Editing a Nanobody Against a DUF4878 Protein

The surface this nanobody covers on its target, a DUF4878 domain-containing protein from Prevotellaceae, is mostly helical, with a few strand and loop residues alongside. It mixes nonpolar side chains with polar and charged ones.

Target sequence: MRKLLYFPVLILALACTSAPDAGELAAVAAKGCYDLLIEGKYDDYVAGRYTPDSIPDSYREQLVTNAKMFAGQQQDEHRGIKEVRIVNAKADTARHTAQVFLVFSYGDSTSEEVMVPMVEHRGVWKMK

Starting nanobody: EVQLLESGGGLVQPGGSLRLSCAASGFIFSSYGMSWVRQAPGKGPEWVSGITDKGRYTYYARSVKGRFTISRDNSKNTLYLQMNSLRAEDTAVYYCARAGFPSPSSAFEYSYDYRGQGTLVTVSS

Every structure and outcome here comes from computed predictions of the interface, not from measurement. Nanobody numbering is sequential, and its three binding loops are CDR1, CDR2 and CDR3. Each trial edits the template, meaning the best design so far.

Problem: The binder's Gly33 (CDR1) grazes target Met69 and Gln73, its Thr52 (CDR2) rests against both, and its Glu109 (CDR3) brushes target Asn66. Is Gly33Leu/Thr52Ser/Glu109Tyr worth synthesizing for tighter binding?

Solution: No, it is predicted to bind worse. No reliable pose emerges, and this trial cannot separate the three edits.

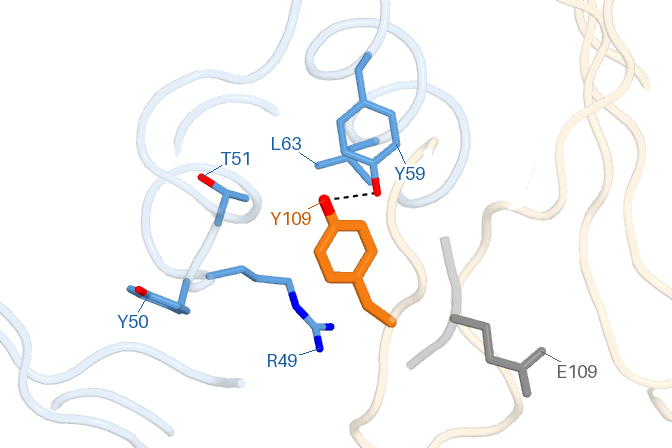
Glu109Tyr, with the old side chain gray, the new one orange, and target residues including Arg49, Tyr59 and Leu63 blue. Dashes in these pictures mark polar contacts in a single prediction; the discussion ignores those that don't recur across predictions.

Problem: In CDR3, Pro104 lies against target Phe70, Phe104, Glu112 and Val114, Ser105 skims target Val114, and Tyr110 leans on target Leu63. Suppose Pro104Ser/Ser105Asn/Tyr110Ala were present. Would the nanobody become a poorer binder?

Solution: Yes, a poorer one by prediction. Its placement is uncertain, perhaps because losing the proline and tyrosine rings leaves less surface to meet nonpolar target residues.

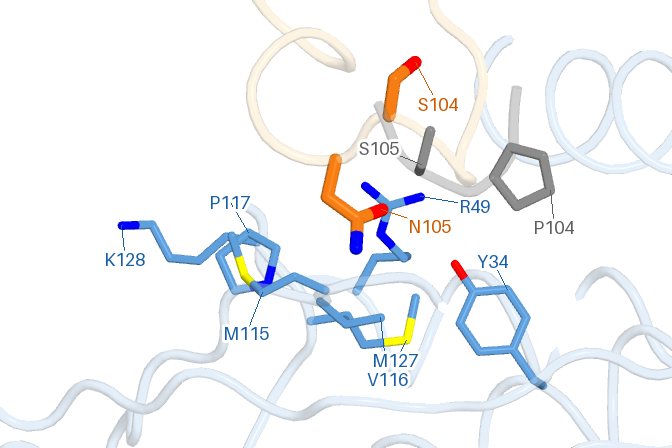
Pro104Ser/Ser105Asn laid onto the template's pose, with target Tyr34, Met115 and Val116.

Problem: Tyr57 in CDR2 sits against target Gly72. Should I expect Tyr57Glu to leave binding intact, or change it?

Solution: Expect a change for the better, and Tyr57Glu joins the template. Glutamate only grazes Gly72, but backbone hydrogen bonds appear from binder Gly33, Trp47 and Pro102 to target Gln73, Ser58 and Gln74, respectively. Binder Pro104 eases off target Glu112. Removing the bulky ring may let the nanobody settle more favorably.

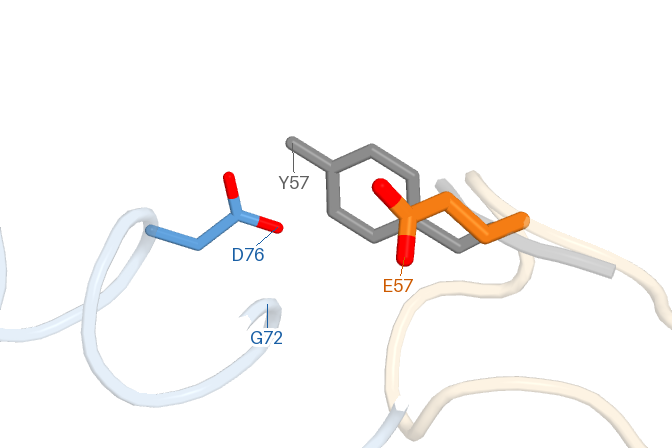
Tyr57Glu beside target Gly72 and Asp76.

Problem: The binder's Gly33 now makes a backbone hydrogen bond to target Gln73. Is Gly33Leu tolerated without loss of affinity?

Solution: No, predicted affinity drops sharply, with no dependable pose. Leucine may need room that this arrangement of the loops does not offer.

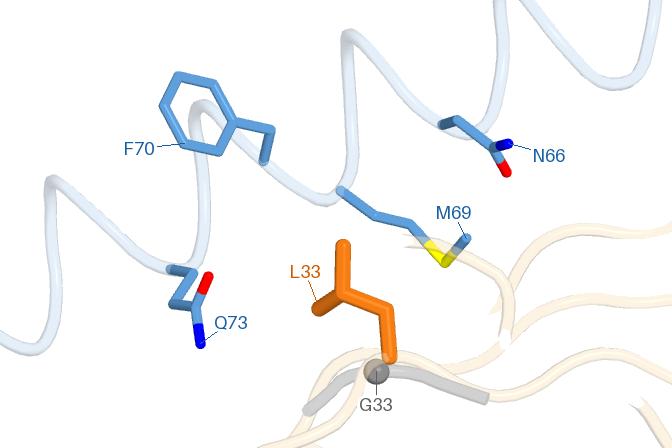
Gly33Leu with target Asn66, Met69, Phe70 and Gln73.

Problem: Tyr32 (CDR1) lightly touches target Gln73, Gly50 (CDR2) grazes target Met69, and Ser105 (CDR3) skims target Glu112 and Val114. Does Tyr32Asp/Gly50Ser/Ser105Gly bind more tightly than the template?

Solution: No, modelled binding is far weaker. In the binder, Asp32 has no lasting contact, Ser50 presses on target Met69, and Gly105 brushes target Tyr34, Val114 and Met115. Target Gln73 loses its bond to binder Gly33 and its packing with binder Asp53, which may outweigh the added contact.

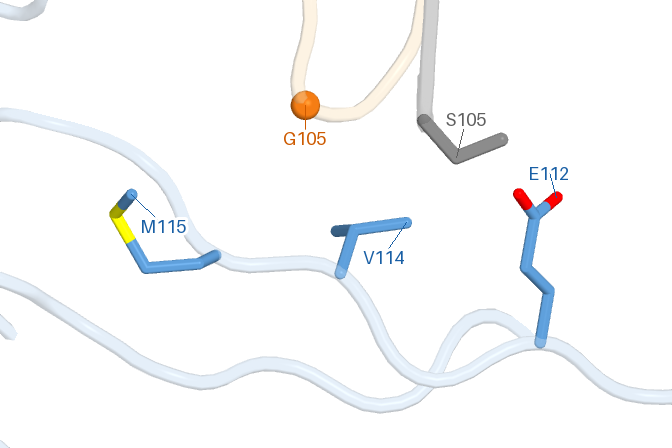
Ser105Gly near target Glu112, Val114 and Met115.

Problem: Binder Gly33 bonds to target Gln73, binder Thr52 meets target Met69 and Gln73, and Ala107 in CDR3 has no regular partner. Is Gly33Leu/Thr52Ser/Ala107Pro worth making for tighter binding?

Solution: No, it is expected to bind much worse. Without a trustworthy pose, there are no contacts to explain why.

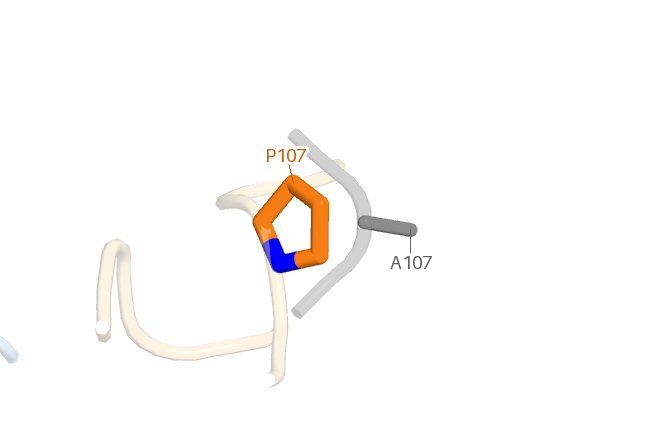
Ala107Pro laid onto the template's pose, with no target residue close enough to draw.

Problem: Asp53 in CDR2 rests on target Gln73 and makes a backbone hydrogen bond to it, while lying near the like charges of target Asp76 and Glu77. Would Asp53Ser make a poorer binder?

Solution: Yes, a far poorer one in the prediction. Serine keeps the backbone bond and adds another hydrogen bond to Gln73, and binder Lys54 reaches Asp76. However, the pose shifts: binder Gly33 and Trp47 lose their backbone bonds, and Trp47 stops packing against target Glu61. Relieving repulsion apparently does not repay those losses in this template.

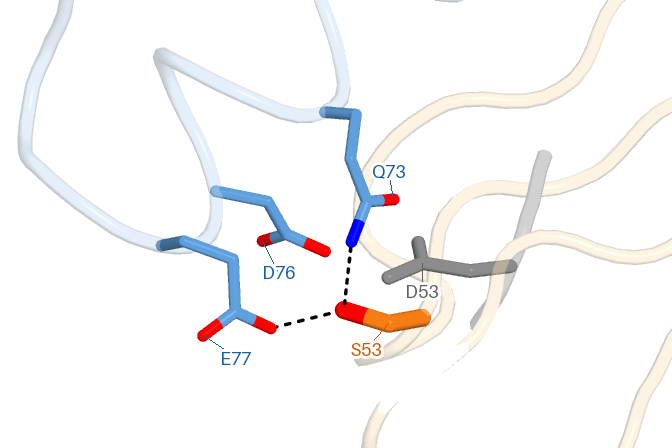
Asp53Ser with target Gln73, Asp76 and Glu77.

Problem: The binder's Thr52 nestles against target Met69 and Gln73. Should I expect Thr52Ser alone to leave binding intact, or change it?

Solution: Expect a large change for the worse. No convincing pose remains. Serine keeps the hydroxyl but lacks threonine's methyl group, which may supply packing or steady CDR2.

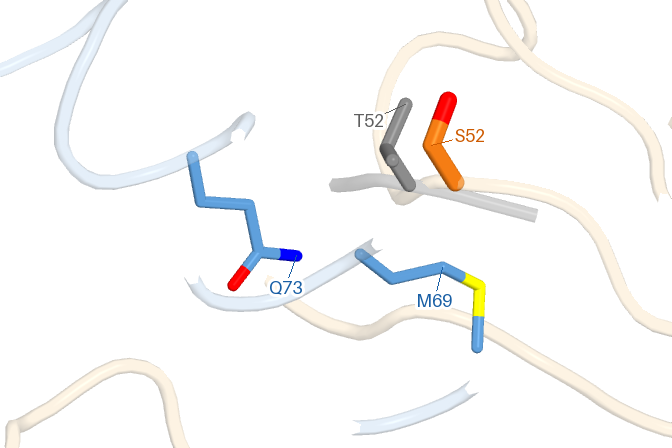
Thr52Ser beside target Met69 and Gln73.

Problem: Tyr112 in CDR3 lies against the target's Tyr59. Is Tyr112Arg tolerated without loss of affinity?

Solution: No, much of the predicted affinity is lost, and the binder cannot be placed reliably. A flexible, charged side chain is probably a poor substitute for contact between two aromatic rings.

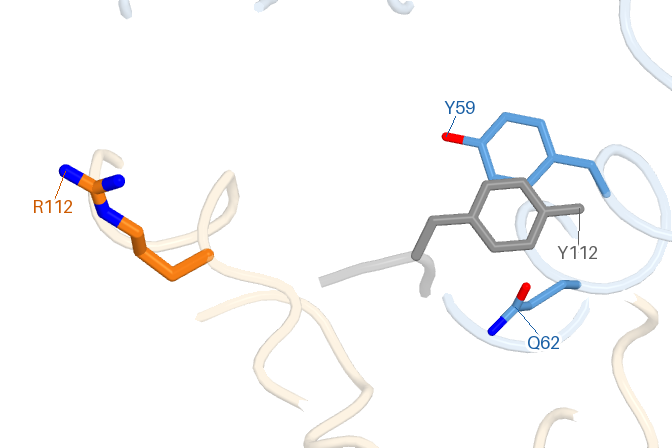
Tyr112Arg laid onto the template's pose, near target Tyr59 and Gln62.

Problem: The binder's Glu109 has no persistent target contact in this template. Does the Glu109Tyr variant bind more tightly?

Solution: No, computed binding is much weaker and the pose is unresolved. The contacts do not explain this, though the negative charge may matter at a distance.

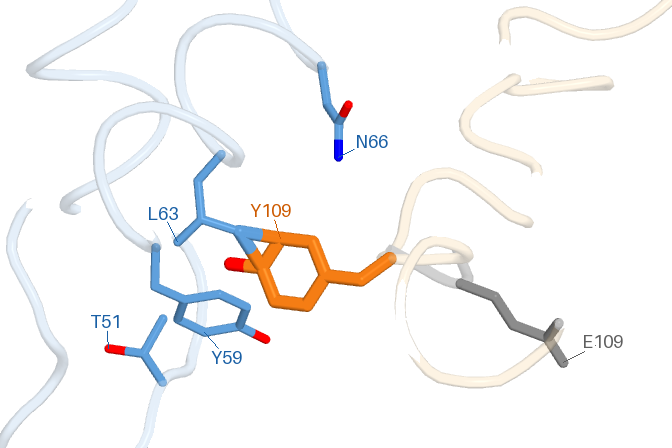
Glu109Tyr with target Thr51, Tyr59, Leu63 and Asn66.

Problem: Binder Glu57 grazes target Gly72, while binder Ala107 and Glu109 lack steady partners. Is Glu57Tyr/Ala107Pro/Glu109Tyr worth synthesizing for tighter binding?

Solution: No, it is predicted to bind far worse, with no credible pose. It undoes the helpful Tyr57Glu and includes Glu109Tyr, which hurts alone, so the proline need not be responsible.

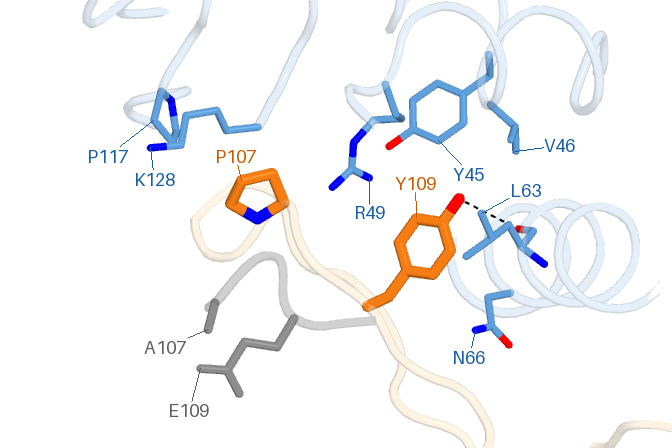
Ala107Pro/Glu109Tyr with target Tyr45, Val46, Arg49 and Leu63.

Problem: Ser31 in CDR1 just reaches target Gln73. Suppose Ser31Lys were present. Would the nanobody become a poorer binder?

Solution: Yes, a much poorer one, as modelled. Lysine still only brushes Gln73. Binder Phe101 gains packing against target Phe70, but binder Phe101 and Pro102 lose backbone hydrogen bonds to target Gln73 and Gln74. The harm may therefore be indirect, passing through CDR3.

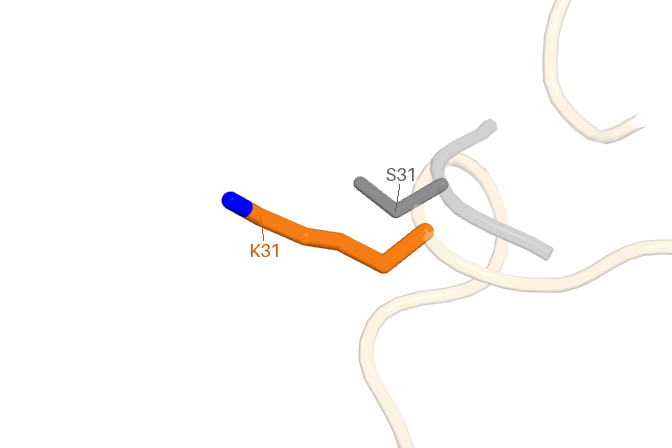
Ser31Lys, with no target residue near enough to show.

Problem: The binder's Ser105 makes glancing contact with target Glu112 and Val114. Should I expect Ser105Gly alone to preserve binding, or change it?

Solution: Expect it to become far worse. Glycine makes a backbone hydrogen bond to target Tyr34, binder Pro45 replaces Trp47 in bonding to target Ser58, and binder Phe101 meets target Phe70. Yet target Gln73 loses its bonds to the backbones of binder Gly33 and Phe101. A more flexible CDR3 may loosen the hold on that helix.

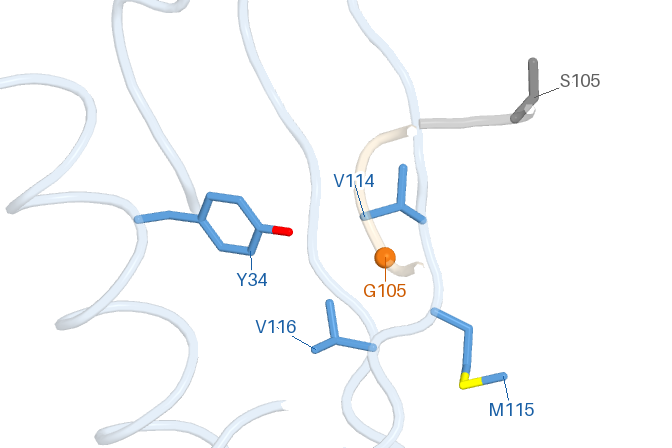
Ser105Gly near target Tyr34, Val114 and Met115, with the old binder laid onto the new pose.

Problem: The binder's Tyr110 makes no consistent target contact in this template. Is Tyr110Phe tolerated without loss of affinity?

Solution: No, predicted affinity falls steeply, and no clear pose is found. Only a hydroxyl is removed, and the template's contacts do not account for its importance.

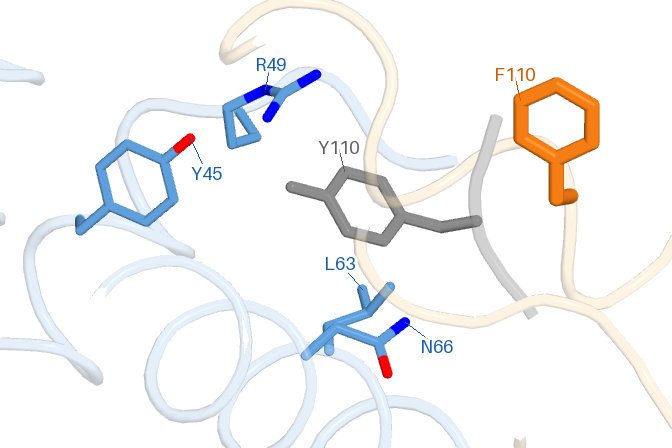
Tyr110Phe with target Tyr45, Arg49, Leu63 and Asn66.

Problem: Binder Gly33 and Asp53 make backbone bonds to target Gln73, with Asp53 close to the target's acidic Asp76 and Glu77, while binder Ala107 has no stable partner. Does Gly33Leu/Asp53Ser/Ala107Pro bind more tightly than the template?

Solution: Yes, it is predicted to bind more tightly, and all three edits enter the template. In a shifted pose, Leu33 packs against target Met69 and Gln73, and Pro107 against target Met127. Ser53 makes backbone hydrogen bonds to target Gln73 and Asp76, plus further hydrogen bonds to Gln73 and Glu77. Binder Thr52 leaves target Met69 for Gly72 and bonds to Asp76, while framework Trp47 trades target Ser58 and Glu61 for Met69.

Gly33Leu and Asp53Ser each hurt alone, so the edits appear to cooperate. Perhaps removing the charge lets CDR2 approach the acidic patch, opening room for leucine. No single edit can take the credit.

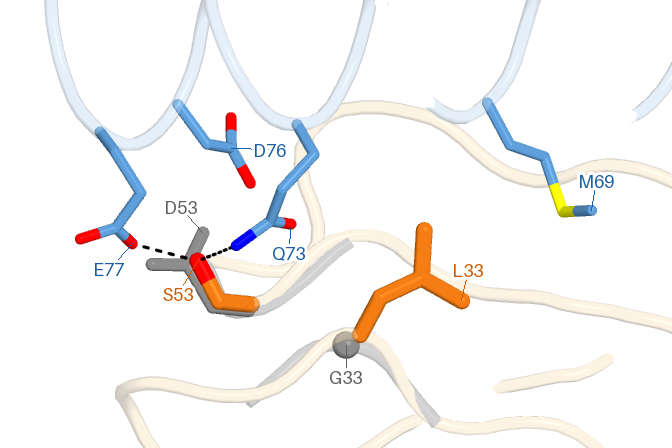
Gly33Leu/Asp53Ser with target Met69, Gln73, Asp76 and Glu77, the old binder laid onto the new pose.

Problem: The binder's Ser53 now hydrogen bonds to target Gln73, Asp76 and Glu77. Is Ser53His worth making for tighter binding?

Solution: No, it is expected to bind far worse, and its placement becomes unreliable. Histidine's ring is probably too large to reproduce serine's close network of bonds.

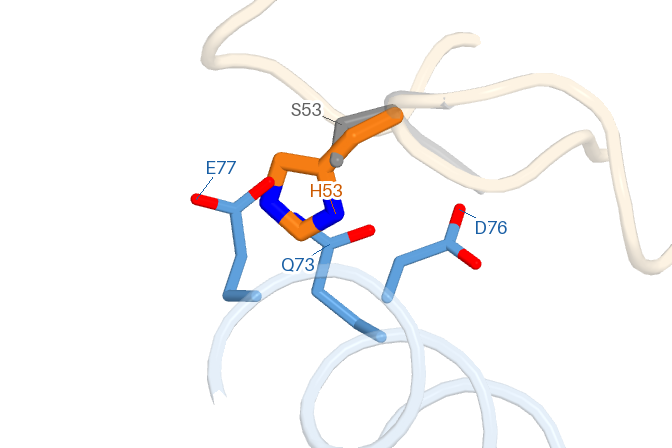
Ser53His laid onto the template's pose, beside target Gln73, Asp76 and Glu77.

Problem: Binder Thr52 touches target Gly72 and Asp76, hydrogen bonding to the latter. Binder Tyr110 rests on target Asn66 and Met69 and bonds to the backbone of target Phe70, while binder Tyr112 grazes Asn66 and Met69. Would Thr52Ser/Tyr110Phe/Tyr112Phe make a poorer binder?

Solution: Yes, a poorer one by prediction, so the template stays. Ser52 holds target Asp76 but loses Gly72. Phe110 lies against target Asn66, Met69 and Phe70 without the hydrogen bond, and Phe112 skims only Met69. Binder Glu109 gains packing with target Arg49, while binder Pro107 loses it with target Met127. The missing hydroxyl bond may contribute, but the edits are not separated in this template.

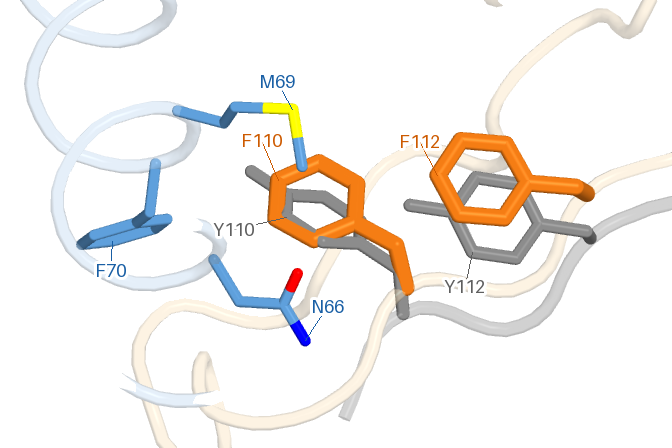
Tyr110Phe/Tyr112Phe with target Asn66, Met69 and Phe70.

The best design overall carries Gly33Leu/Asp53Ser/Tyr57Glu/Ala107Pro. It is predicted to bind far better than the starting nanobody, though confidence in its modelled interface is moderate.

Final sequence: EVQLLESGGGLVQPGGSLRLSCAASGFIFSSYLMSWVRQAPGKGPEWVSGITSKGRETYYARSVKGRFTISRDNSKNTLYLQMNSLRAEDTAVYYCARAGFPSPSSPFEYSYDYRGQGTLVTVSS

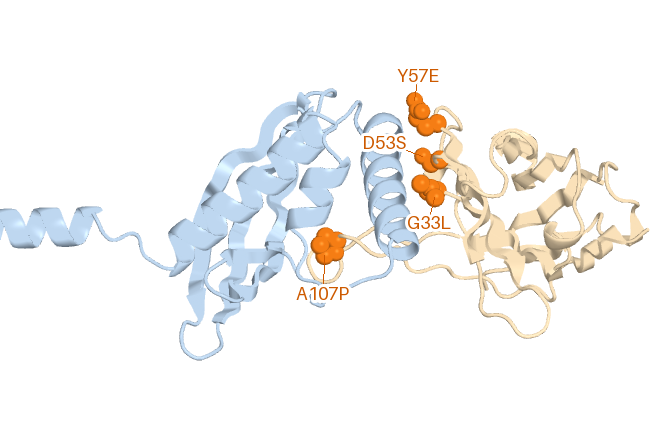
The whole final complex, with the target pale blue, the binder pale orange, and side chains that differ from the start as orange spheres.

The predictions favor a CDR2 that meets target Asp76 and Glu77 with small hydroxyl side chains, Thr52 and Ser53, and positive ones, Lys54 and Arg56. Around target Met69 they favor large nonpolar or aromatic groups: binder Leu33, Trp47, Tyr59 and Tyr110, whose hydroxyl also reaches the target backbone.

In CDR3, the favored design sets Pro102, Pro104 and Pro107 against target Phe70, Val114 and Met127, respectively, and Phe108 against target Tyr45, Val46, Arg49 and Met127. Salt bridges join binder Glu109 to target Arg49 and binder Arg62 to target Glu61.

On the templates tried, the predictions discourage tyrosine at binder positions 57 and 109, histidine at 53, lysine at 31, arginine at 112 and glycine at 105, along with trimming Thr52 or Tyr110. They favor Leu33, Ser53 and Pro107 as a set, since neither of the first two helps alone.